The target is a PepSY domain-containing protein from Weeksellaceae: MITKEQALENVKKYLEERKRNYIRIAKVDEIKLKENTKVPYPFSKYYEKEKNMYNVYYDVERGYDEIPYFVYIDAETGEVLFTMTEHGYAEDWED

The starting antibody Fv, with heavy chain (HC) and light chain (LC) each numbered sequentially, is: VH: QVQLVQSGAEVRKPGASVKVSCKASGDFFDNWTISWVRQAPGQGLEWMGGIEPVYDKTNYAQAFQGRVTITANESTSTAYMELSSLRSEDTAIYYCARSNPFYPSLAYWGAGTLVTVSS VL: DIQMTQSPSTLSASIGDRVTITCRASEGISRSPAWYQQKPGKAPKLLIYKNIPSPSGAPSRFSGSGSGTDFTLTISSLQPDDFATYYCQQRSRSLSTFGGGTKLEIK

A model of the two together, with the target as the first chain:
Amino acid sequence: MITKEQALENVKKYLEERKRNYIRIAKVDEIKLKENTKVPYPFSKYYEKEKNMYNVYYDVERGYDEIPYFVYIDAETGEVLFTMTEHGYAEDWED
Amino acid sequence: QVQLVQSGAEVRKPGASVKVSCKASGDFFDNWTISWVRQAPGQGLEWMGGIEPVYDKTNYAQAFQGRVTITANESTSTAYMELSSLRSEDTAIYYCARSNPFYPSLAYWGAGTLVTVSS
Amino acid sequence: DIQMTQSPSTLSASIGDRVTITCRASEGISRSPAWYQQKPGKAPKLLIYKNIPSPSGAPSRFSGSGSGTDFTLTISSLQPDDFATYYCQQRSRSLSTFGGGTKLEIK
Repeated sequence: MITKEQALENVKKYLEERKRNYIRIAKVDEIKLKENTKVPYPFSKYYEKEKNMYNVYYDVERGYDEIPYFVYIDAETGEVLFTMTEHGYAEDWED
Repeated sequence: QVQLVQSGAEVRKPGASVKVSCKASGDFFDNWTISWVRQAPGQGLEWMGGIEPVYDKTNYAQAFQGRVTITANESTSTAYMELSSLRSEDTAIYYCARSNPFYPSLAYWGAGTLVTVSS
Repeated sequence: DIQMTQSPSTLSASIGDRVTITCRASEGISRSPAWYQQKPGKAPKLLIYKNIPSPSGAPSRFSGSGSGTDFTLTISSLQPDDFATYYCQQRSRSLSTFGGGTKLEIK
């Protein structure tokens, strides 16, 4: 498995490449491992495959609120799998 | 789909404690805030507190500070609310609900757990 | 804790009426409150929240408005299914408070 430090770096790079700004991002000790969980994102090539994933949150400003988005990254490969929000997956948003 | 299944009704004497469970169906329990809200007979809704597993953070209404403990077990997707030093005024239906981090918008509610405190 | 004062506590109205329910916060809040509908013996149901798009199920006759300390829920043409108790709720800095509720009764 990749380290939590590597997972955080991969997520920061992913967010930078997609020009996703954030107020805060999870610290290494806040990163959680989610084991043997089906990938829920329907447009992922891994849809419904079980994976070990790190959960790396980042906070965004929306209106006057600060809210978390949750980046899930494959714990074995370091590939970002999807970004879960209350309103769906950030990968589906055009903006 | 999220469903919240609460533990069964409880009867307690004044001075005792009660612990109510709330099991969430589905995956990704740790991304969501769980709130506890009670409603005494014929009364309105009263927010007691909530747990934000992503931030490892628990918050309590001032009226319940020191009597309520809210915890979560992420491996079982279950939240717990324990209320101590029970009084007859604590007789109520206790709901768990999932909130939105932007708003305290509680989109998914359990069916409620009746706690009766009587001598 | 921010107090939410909801009025009226009871409102009698007829089918087809326009009704308005108000909430006042004890200090200014930057977010519009959420509104809930509750029928006897049922858990509350999220009806409306403002400033955050959601696929909520609120019928178009329901709307929320207001800013600062004063907020309203309006039902433009009351239907039989709308007779229930309504609650506002605010959140500030990880805390939350409900209003005292408004029971909407058939006249």

All structures and effects described here come from a structural model and are predictions that no experiment has verified.

## Variant 1: HC 28 and 101, LC 31

With HC Phe28Glu, HC Pro101Arg and LC Arg31Leu, the antibody is predicted to bind much worse than the starting sequence, and no reliable complex emerges. In CDR-H1, HC Phe28 normally lies against target Lys34, Thr37, Pro40, Tyr72, Phe82 and Met84, a largely nonpolar patch that probably suits a carboxylate poorly. The other replacements remove the proline that meets target Pro68 and the arginine that pairs with target Asp65, so blame cannot be assigned to one alone.

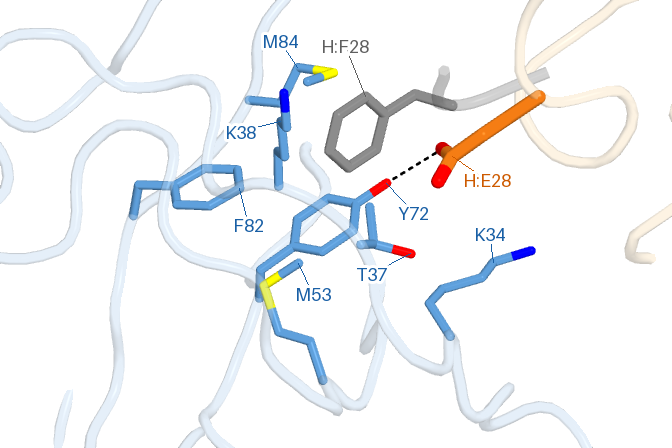
HC Phe28Glu near target Lys34, Tyr72, Phe82 and Met84, with the old side chain gray, the new one orange and target residues blue. These views use one predicted model apiece and draw its polar contacts as dashes; some don't hold up in repeat predictions, and the text doesn't count them.

## Variant 2: HC 30 and 102

HC Asp30Glu with HC Phe102Trp is expected to give a stronger binder. The longer HC Glu30 keeps the salt bridge to target Lys34, adds packing against it, and hydrogen-bonds to target Tyr72 instead of Asn55. In CDR-H3, HC Phe102 only grazes the target, whereas tryptophan covers target Ile67, Pro68, Phe70, Thr85 and Glu86 and hydrogen-bonds to the Pro68 backbone. Its larger ring and indole NH plausibly both help. This pair of replacements defines the new parent sequence.

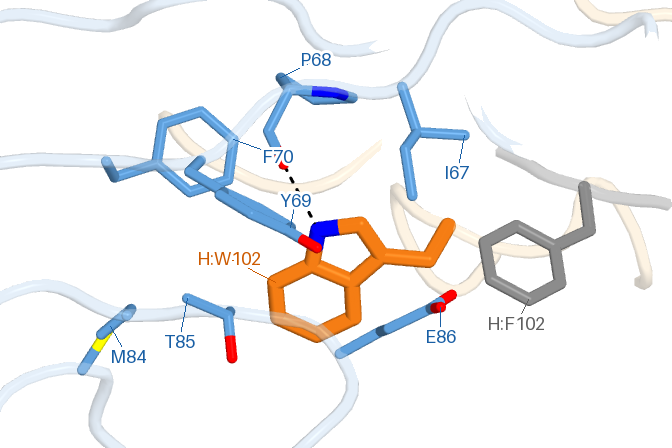
HC Phe102Trp near target Ile67, Pro68, Phe70 and Glu86, with the old binder overlaid on the new pose.

## Variant 3: HC 55 and 103, LC 93

Combining HC Tyr55Leu, HC Tyr103Phe and LC Arg93Gln yields a much weaker predicted binder, whose placement is uncertain. In the parent sequence, HC Tyr55 of CDR-H2 rests on target Tyr57 and Pro68 and hydrogen-bonds to Asp59, a bond leucine cannot make. The hydrogen bond from LC Arg93 to the target Glu66 backbone is also at risk, while HC Tyr103 has little contact to lose.

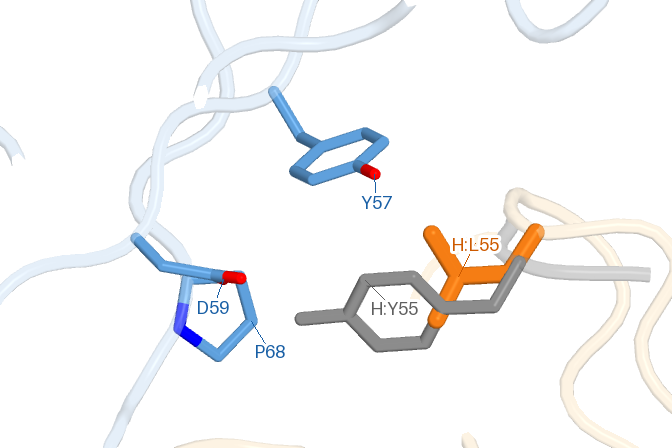
HC Tyr55Leu beside target Tyr57, Asp59 and Pro68.

## Variant 4: HC 28, 55 and 102

The variant carrying HC Phe28Trp, Tyr55Leu and Trp102Tyr is predicted to bind far worse and has no dependable pose. Tryptophan may be too bulky for the patch around target Tyr72 and Met84, leucine again offers target Asp59 no partner, and tyrosine may not reproduce the indole's bond to the target Pro68 backbone.

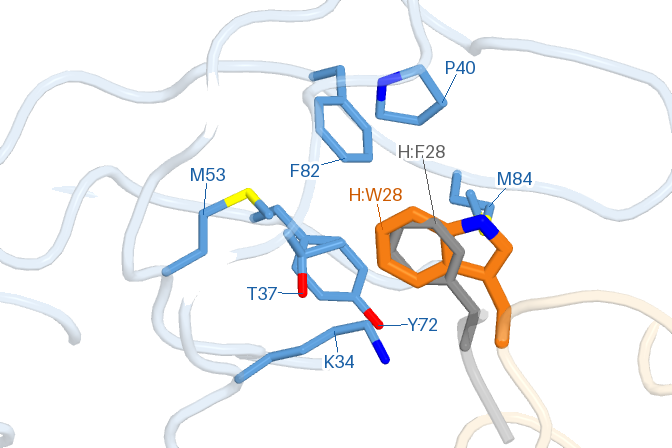
HC Phe28Trp among target Lys34, Pro40, Tyr72, Phe82 and Met84.

## Variant 5: HC 28, 101 and 103

A much weaker binder is expected from HC Phe28Leu, Pro101Ala and Tyr103Ala. Leucine retains target Tyr72 and Met84 but loses Lys34, Thr37, Pro40 and Phe82, suggesting that hydrophobicity cannot substitute for the ring's shape. HC Ala101 still reaches target Phe70 and adds Pro68, though it may loosen the loop. HC Ala103 makes no lasting contact.

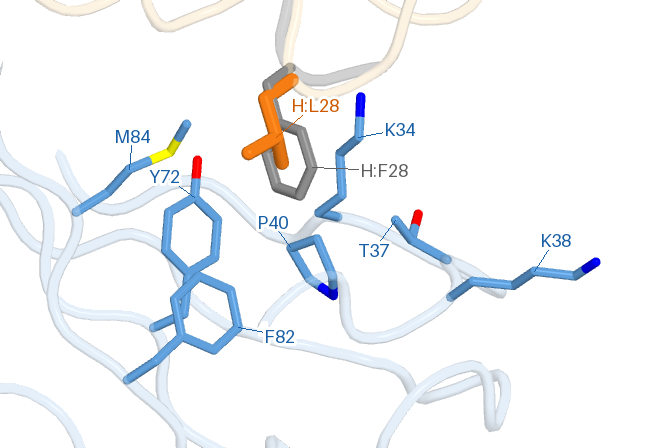
HC Phe28Leu near target Lys34, Pro40, Tyr72, Phe82 and Met84.

## Variant 6: HC 30 and 55

HC Glu30Trp plus HC Tyr55Asn is predicted to bind much worse. Tryptophan gives up the salt bridge to target Lys34 and invades the patch held by HC Phe28, which loses target Lys34, Phe82 and Met84. The two rings apparently compete for one surface. Meanwhile, the short HC Asn55 makes no bond to target Asp59.

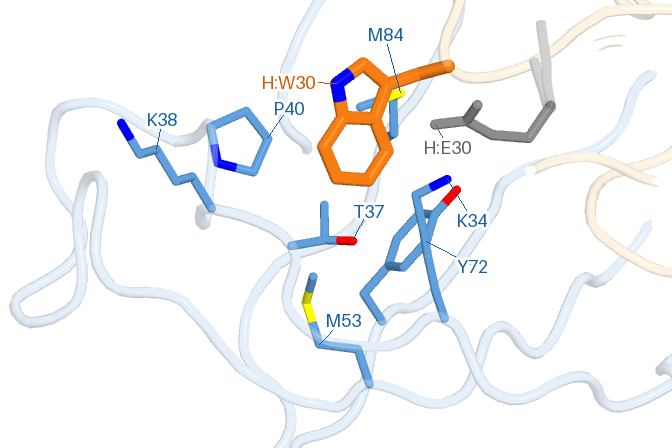
HC Glu30Trp near target Lys34, Pro40, Tyr72 and Met84, with the old binder superposed on the new pose.

## Variant 7: HC 31, 55 and 56

Together, HC Asn31Ala, Tyr55Gln and Asp56Leu are expected to make a far weaker binder, and the model finds no convincing pose. Alanine cannot form the hydrogen bonds of HC Asn31 to target Asn55 and Tyr72, and leucine cannot form the salt bridge of HC Asp56 to target Lys32. Glutamine also removes the ring lying on target Tyr57. Their separate costs are unknown.

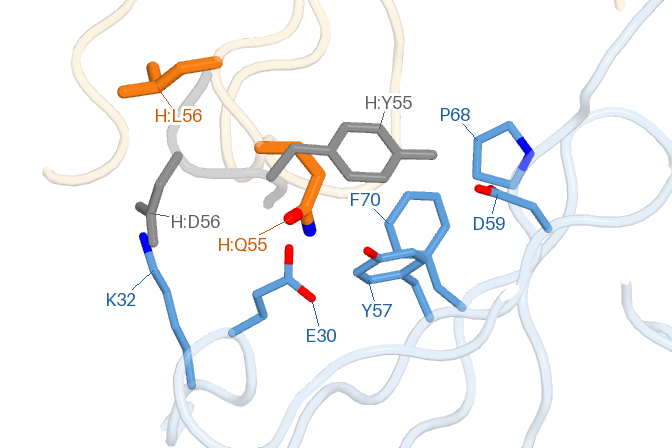
HC Tyr55Gln and Asp56Leu near target Lys32, Tyr57, Asp59 and Pro68.

## Variant 8: HC 53, 54 and 55

With HC Pro53Leu, Val54Ile and Tyr55Arg, the antibody is predicted to bind better. HC Leu53 preserves the backbone hydrogen bond to target Lys32, and HC Ile54 still sits on target Tyr57 and Phe70. The clearest change is at HC Arg55, which trades tyrosine's packing and hydrogen bond for a salt bridge to target Asp59. That pairing may outweigh the repulsion from nearby target Arg24. All three replacements enter the parent sequence.

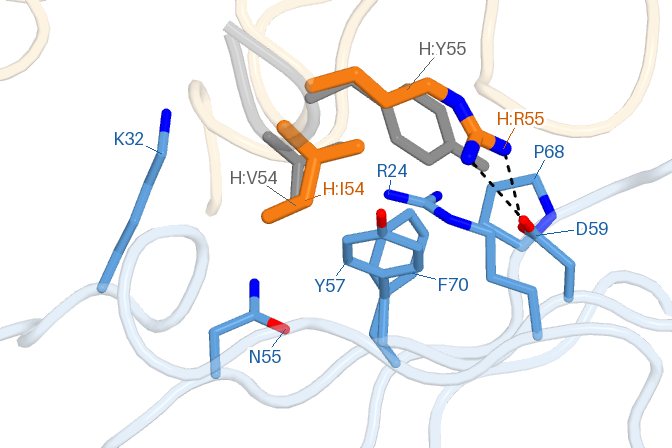
HC Tyr55Arg and Val54Ile near target Arg24, Tyr57, Asp59 and Phe70.

## Variant 9: HC 30 and 54

The pair HC Glu30Gln and Ile54Gly is expected to be a weaker binder. Neutral glutamine loses the salt bridge to target Lys34 and the hydrogen bond to Tyr72. Glycine gains a backbone hydrogen bond to target Asn55 but no longer covers Tyr57 and Phe70. The neighboring HC Phe28 and Asn31 lose contacts too.

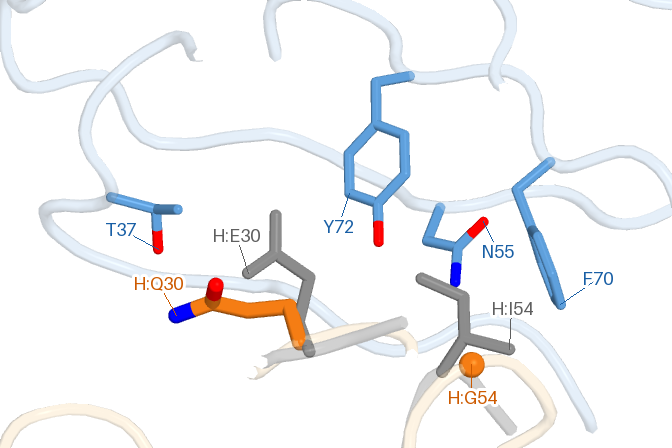
HC Glu30Gln and Ile54Gly near target Asn55, Phe70 and Tyr72, with the old binder overlaid on the new pose.

## Variant 10: HC 28, 55 and 102

HC Phe28Tyr, Arg55Glu and Trp102Tyr are predicted to make binding far worse, leaving no trustworthy complex. Glutamate puts a negative charge where arginine pairs with target Asp59, a likely repulsion. The tyrosines may add to the damage, by bringing a hydroxyl to the nonpolar patch at HC 28 and by removing the broad indole at HC 102.

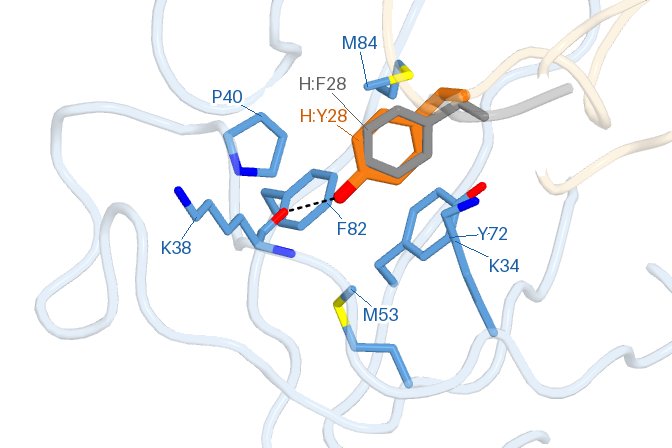
HC Phe28Tyr among target Lys34, Pro40, Tyr72, Phe82 and Met84.

## Variant 11: HC 29 and 55

Introducing HC Phe29Trp and Arg55Phe gives a much weaker predicted binder. HC Phe55 touches target Tyr57 but cannot pair with Asp59, and HC Ile54 loses its own contact with Tyr57. A ring without a polar group seems insufficient here. Neither residue at HC 29 engages the target, so any effect there is presumably indirect.

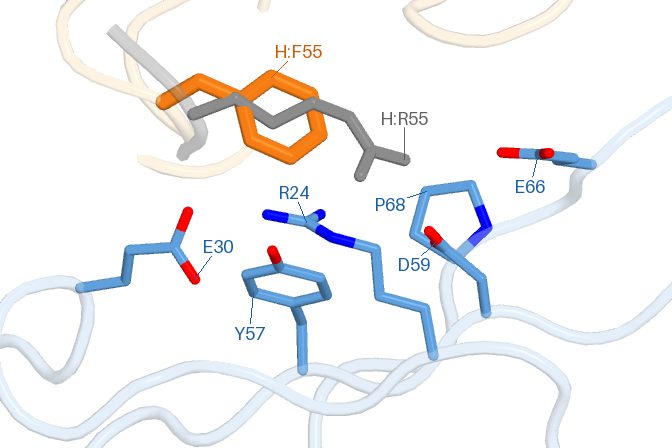
HC Arg55Phe near target Arg24, Tyr57 and Asp59.

## Variant 12: HC 55 and 103, LC 95

The variant with HC Arg55Lys, HC Tyr103Lys and LC Leu95Pro is predicted to bind about as well as the parent sequence, which is retained. Lysine at HC 55 keeps the salt bridge to target Asp59 and leans on Tyr57, suggesting that either long, positive side chain serves. The other two positions have little or no target contact before or after.

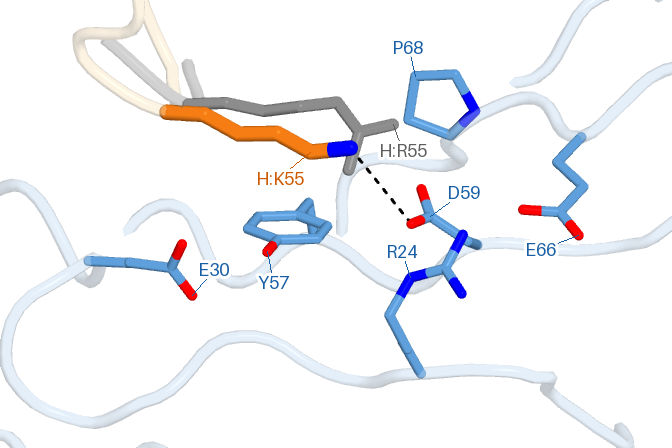
HC Arg55Lys near target Arg24, Tyr57 and Asp59.

## Variant 13: HC 54 and 101

Binding is predicted to be much worse with HC Ile54Leu and Pro101Tyr. Leucine still meets target Tyr57 and Phe70, and tyrosine keeps target Phe70 while adding Pro68, which HC Trp102 loses. These modest shifts do not explain so large a decline, although removing proline may alter the shape of CDR-H3.

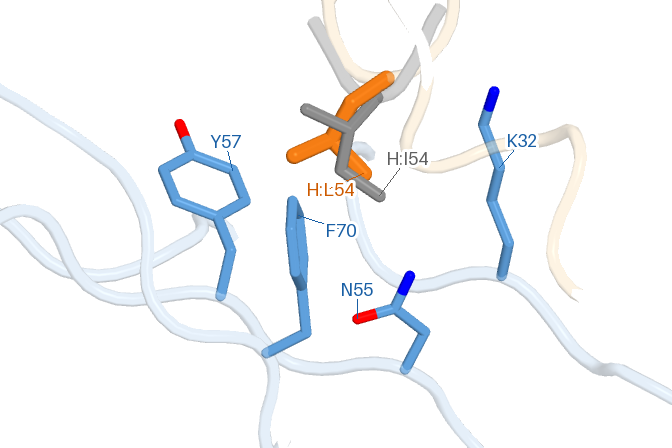
HC Ile54Leu beside target Lys32, Asn55, Tyr57 and Phe70.

## Variant 14: HC 56, LC 96

HC Asp56Asn with LC Ser96Leu is expected to be a stronger binder. Neither new residue holds a steady target contact, and the salt bridge from HC 56 to target Lys32 disappears, as does that from LC Arg31 to target Asp65. However, HC Arg55 gains a hydrogen bond to the target Glu66 backbone, and LC Ser30 gains one to the Tyr64 backbone. The benefit may come from a small repositioning of the antibody. Both replacements are carried into the parent sequence.

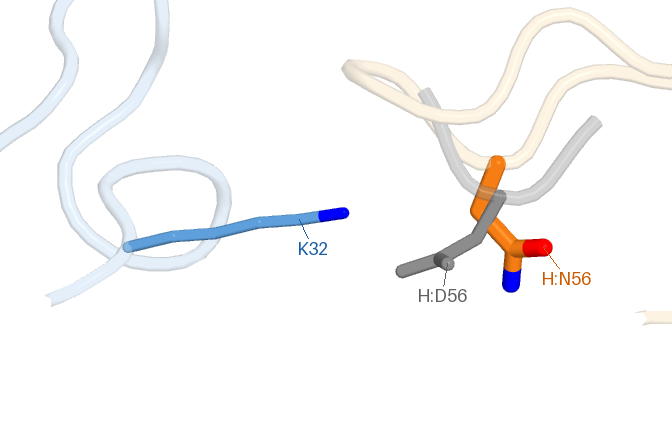
HC Asp56Asn beside target Lys32.

## Variant 15: HC 103, LC 54

HC Tyr103Lys paired with LC Ser54Leu is predicted to bind worse. In this parent sequence, HC Tyr103 packs against target Glu86 and hydrogen-bonds to its backbone. Lysine does neither, despite its complementary charge, and the newly gained bonds of HC Arg55 and LC Ser30 vanish. LC 54 stays clear of the target. Lysine was probably tolerated in variant 12 because the tyrosine was hardly engaged there.

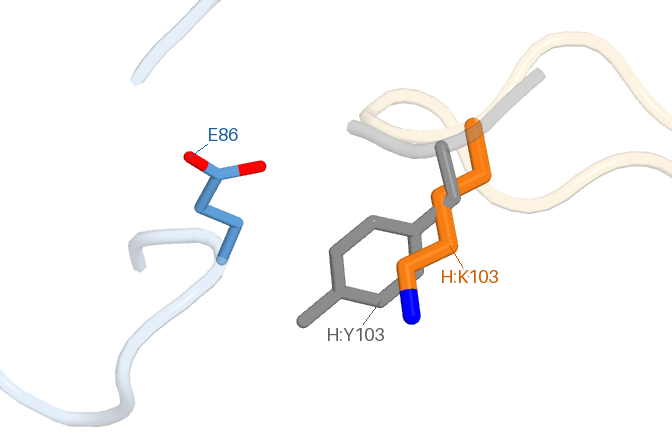
HC Tyr103Lys beside target Glu86.

## Variant 16: HC 52 and 58, LC 32

A far weaker binder is expected from HC Glu52Tyr, HC Thr58Ile and LC Ser32Arg. None of the original residues steadily touches the target, and among the new ones only HC Tyr52 brushes target Pro68. HC Arg55 loses its bond to the target Glu66 backbone and CDR-H3 contacts shift, so the larger side chains may disturb the loops indirectly.

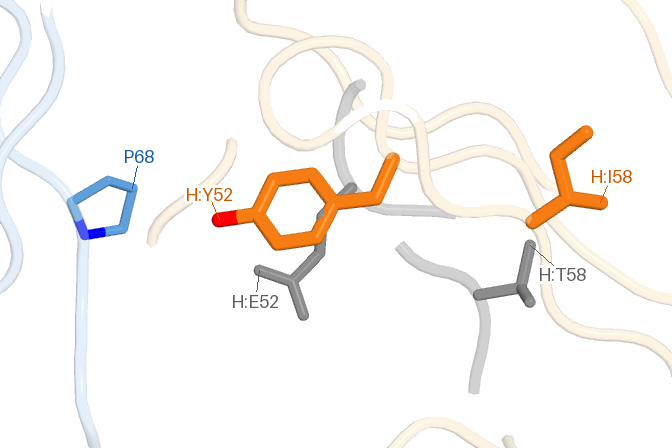
HC Glu52Tyr and Thr58Ile, shown with target Pro68.

## Variant 17: HC 58 and 103, LC 95

With HC Thr58Ile, HC Tyr103Lys and LC Leu95Pro, the antibody is expected to be a weaker binder. HC 58 and LC 95 remain out of contact. As in variant 15, lysine abandons target Glu86 and HC Arg55 loses the target Glu66 backbone, which points to the shared replacement as a likely cause.

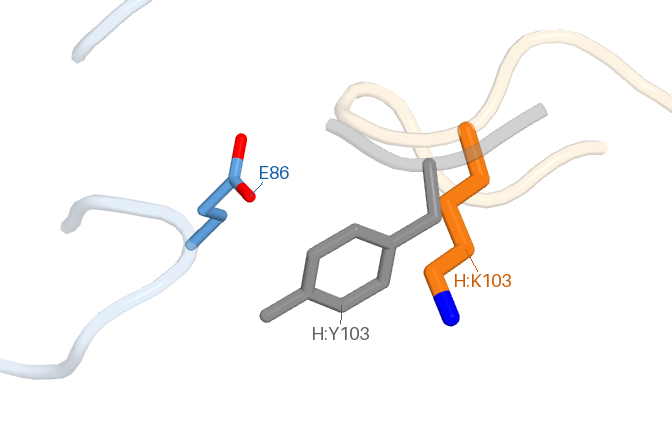
HC Tyr103Lys next to target Glu86.

## Variant 18: HC 52 and 104, LC 91

HC Glu52Tyr, HC Pro104Gly and LC Arg91Tyr are predicted to make the antibody bind much worse. The direct loss is the salt bridge from LC Arg91 in CDR-L3 to target Asp65, and new bonds to that aspartate from LC Ser30 and Arg31 evidently do not rescue the variant. HC 52 and 104 make no steady contact, but glycine may loosen CDR-H3, where HC Tyr103 loses its bond to the target Glu86 backbone.

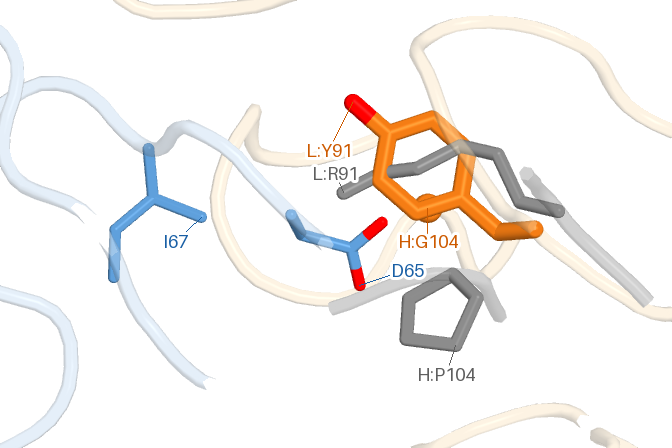
LC Arg91Tyr and HC Pro104Gly, shown with target Asp65 and Ile67.

## The resulting design

Variant 14 is the best overall and is predicted to bind far better than the starting antibody, with a confidently modelled interface. It carries HC Asp30Glu, Pro53Leu, Val54Ile, Tyr55Arg, Asp56Asn and Phe102Trp, along with LC Ser96Leu.

Its sequence is: VH: QVQLVQSGAEVRKPGASVKVSCKASGDFFENWTISWVRQAPGQGLEWMGGIELIRNKTNYAQAFQGRVTITANESTSTAYMELSSLRSEDTAIYYCARSNPWYPSLAYWGAGTLVTVSS VL: DIQMTQSPSTLSASIGDRVTITCRASEGISRSPAWYQQKPGKAPKLLIYKNIPSPSGAPSRFSGSGSGTDFTLTISSLQPDDFATYYCQQRSRSLLTFGGGTKLEIK

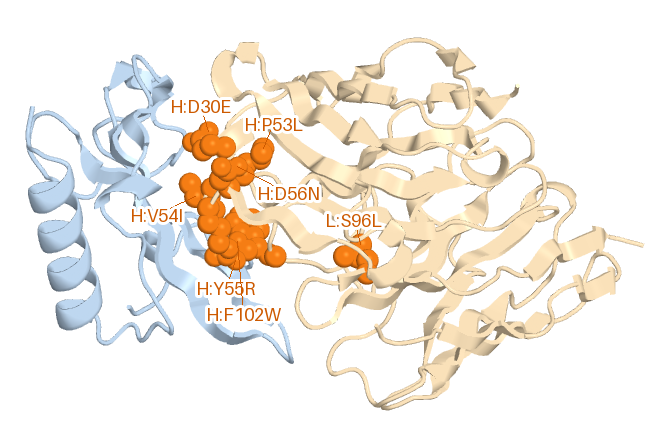
The whole final complex, with the target pale blue, the binder pale orange and side chains that differ from the start as orange spheres.

Because the replacements were made in groups, preferences at single positions are inferences. The predictions favor nonpolar side chains over the target's strands: phenylalanine at HC 28 on the patch around target Tyr72, Phe82 and Met84, isoleucine at HC 54 on target Tyr57 and Phe70, and proline and tryptophan at HC 101 and 102 around target Pro68 and Phe70.

Around these, they favor matched polar partners: glutamate at HC 30 for target Lys34, asparagine at HC 31 for target Asn55 and Tyr72, arginine or lysine at HC 55 for target Asp59, tyrosine at HC 103 for target Glu86, and arginine at LC 91 for target Asp65. The salt bridge from HC 56 appears dispensable.

The predictions argue against replacing HC Phe28 or Pro101, crowding HC Phe28 with a ring at HC 30, placing an acidic, short or purely nonpolar side chain opposite target Asp59, and assuming that loop residues without target contacts can be changed freely.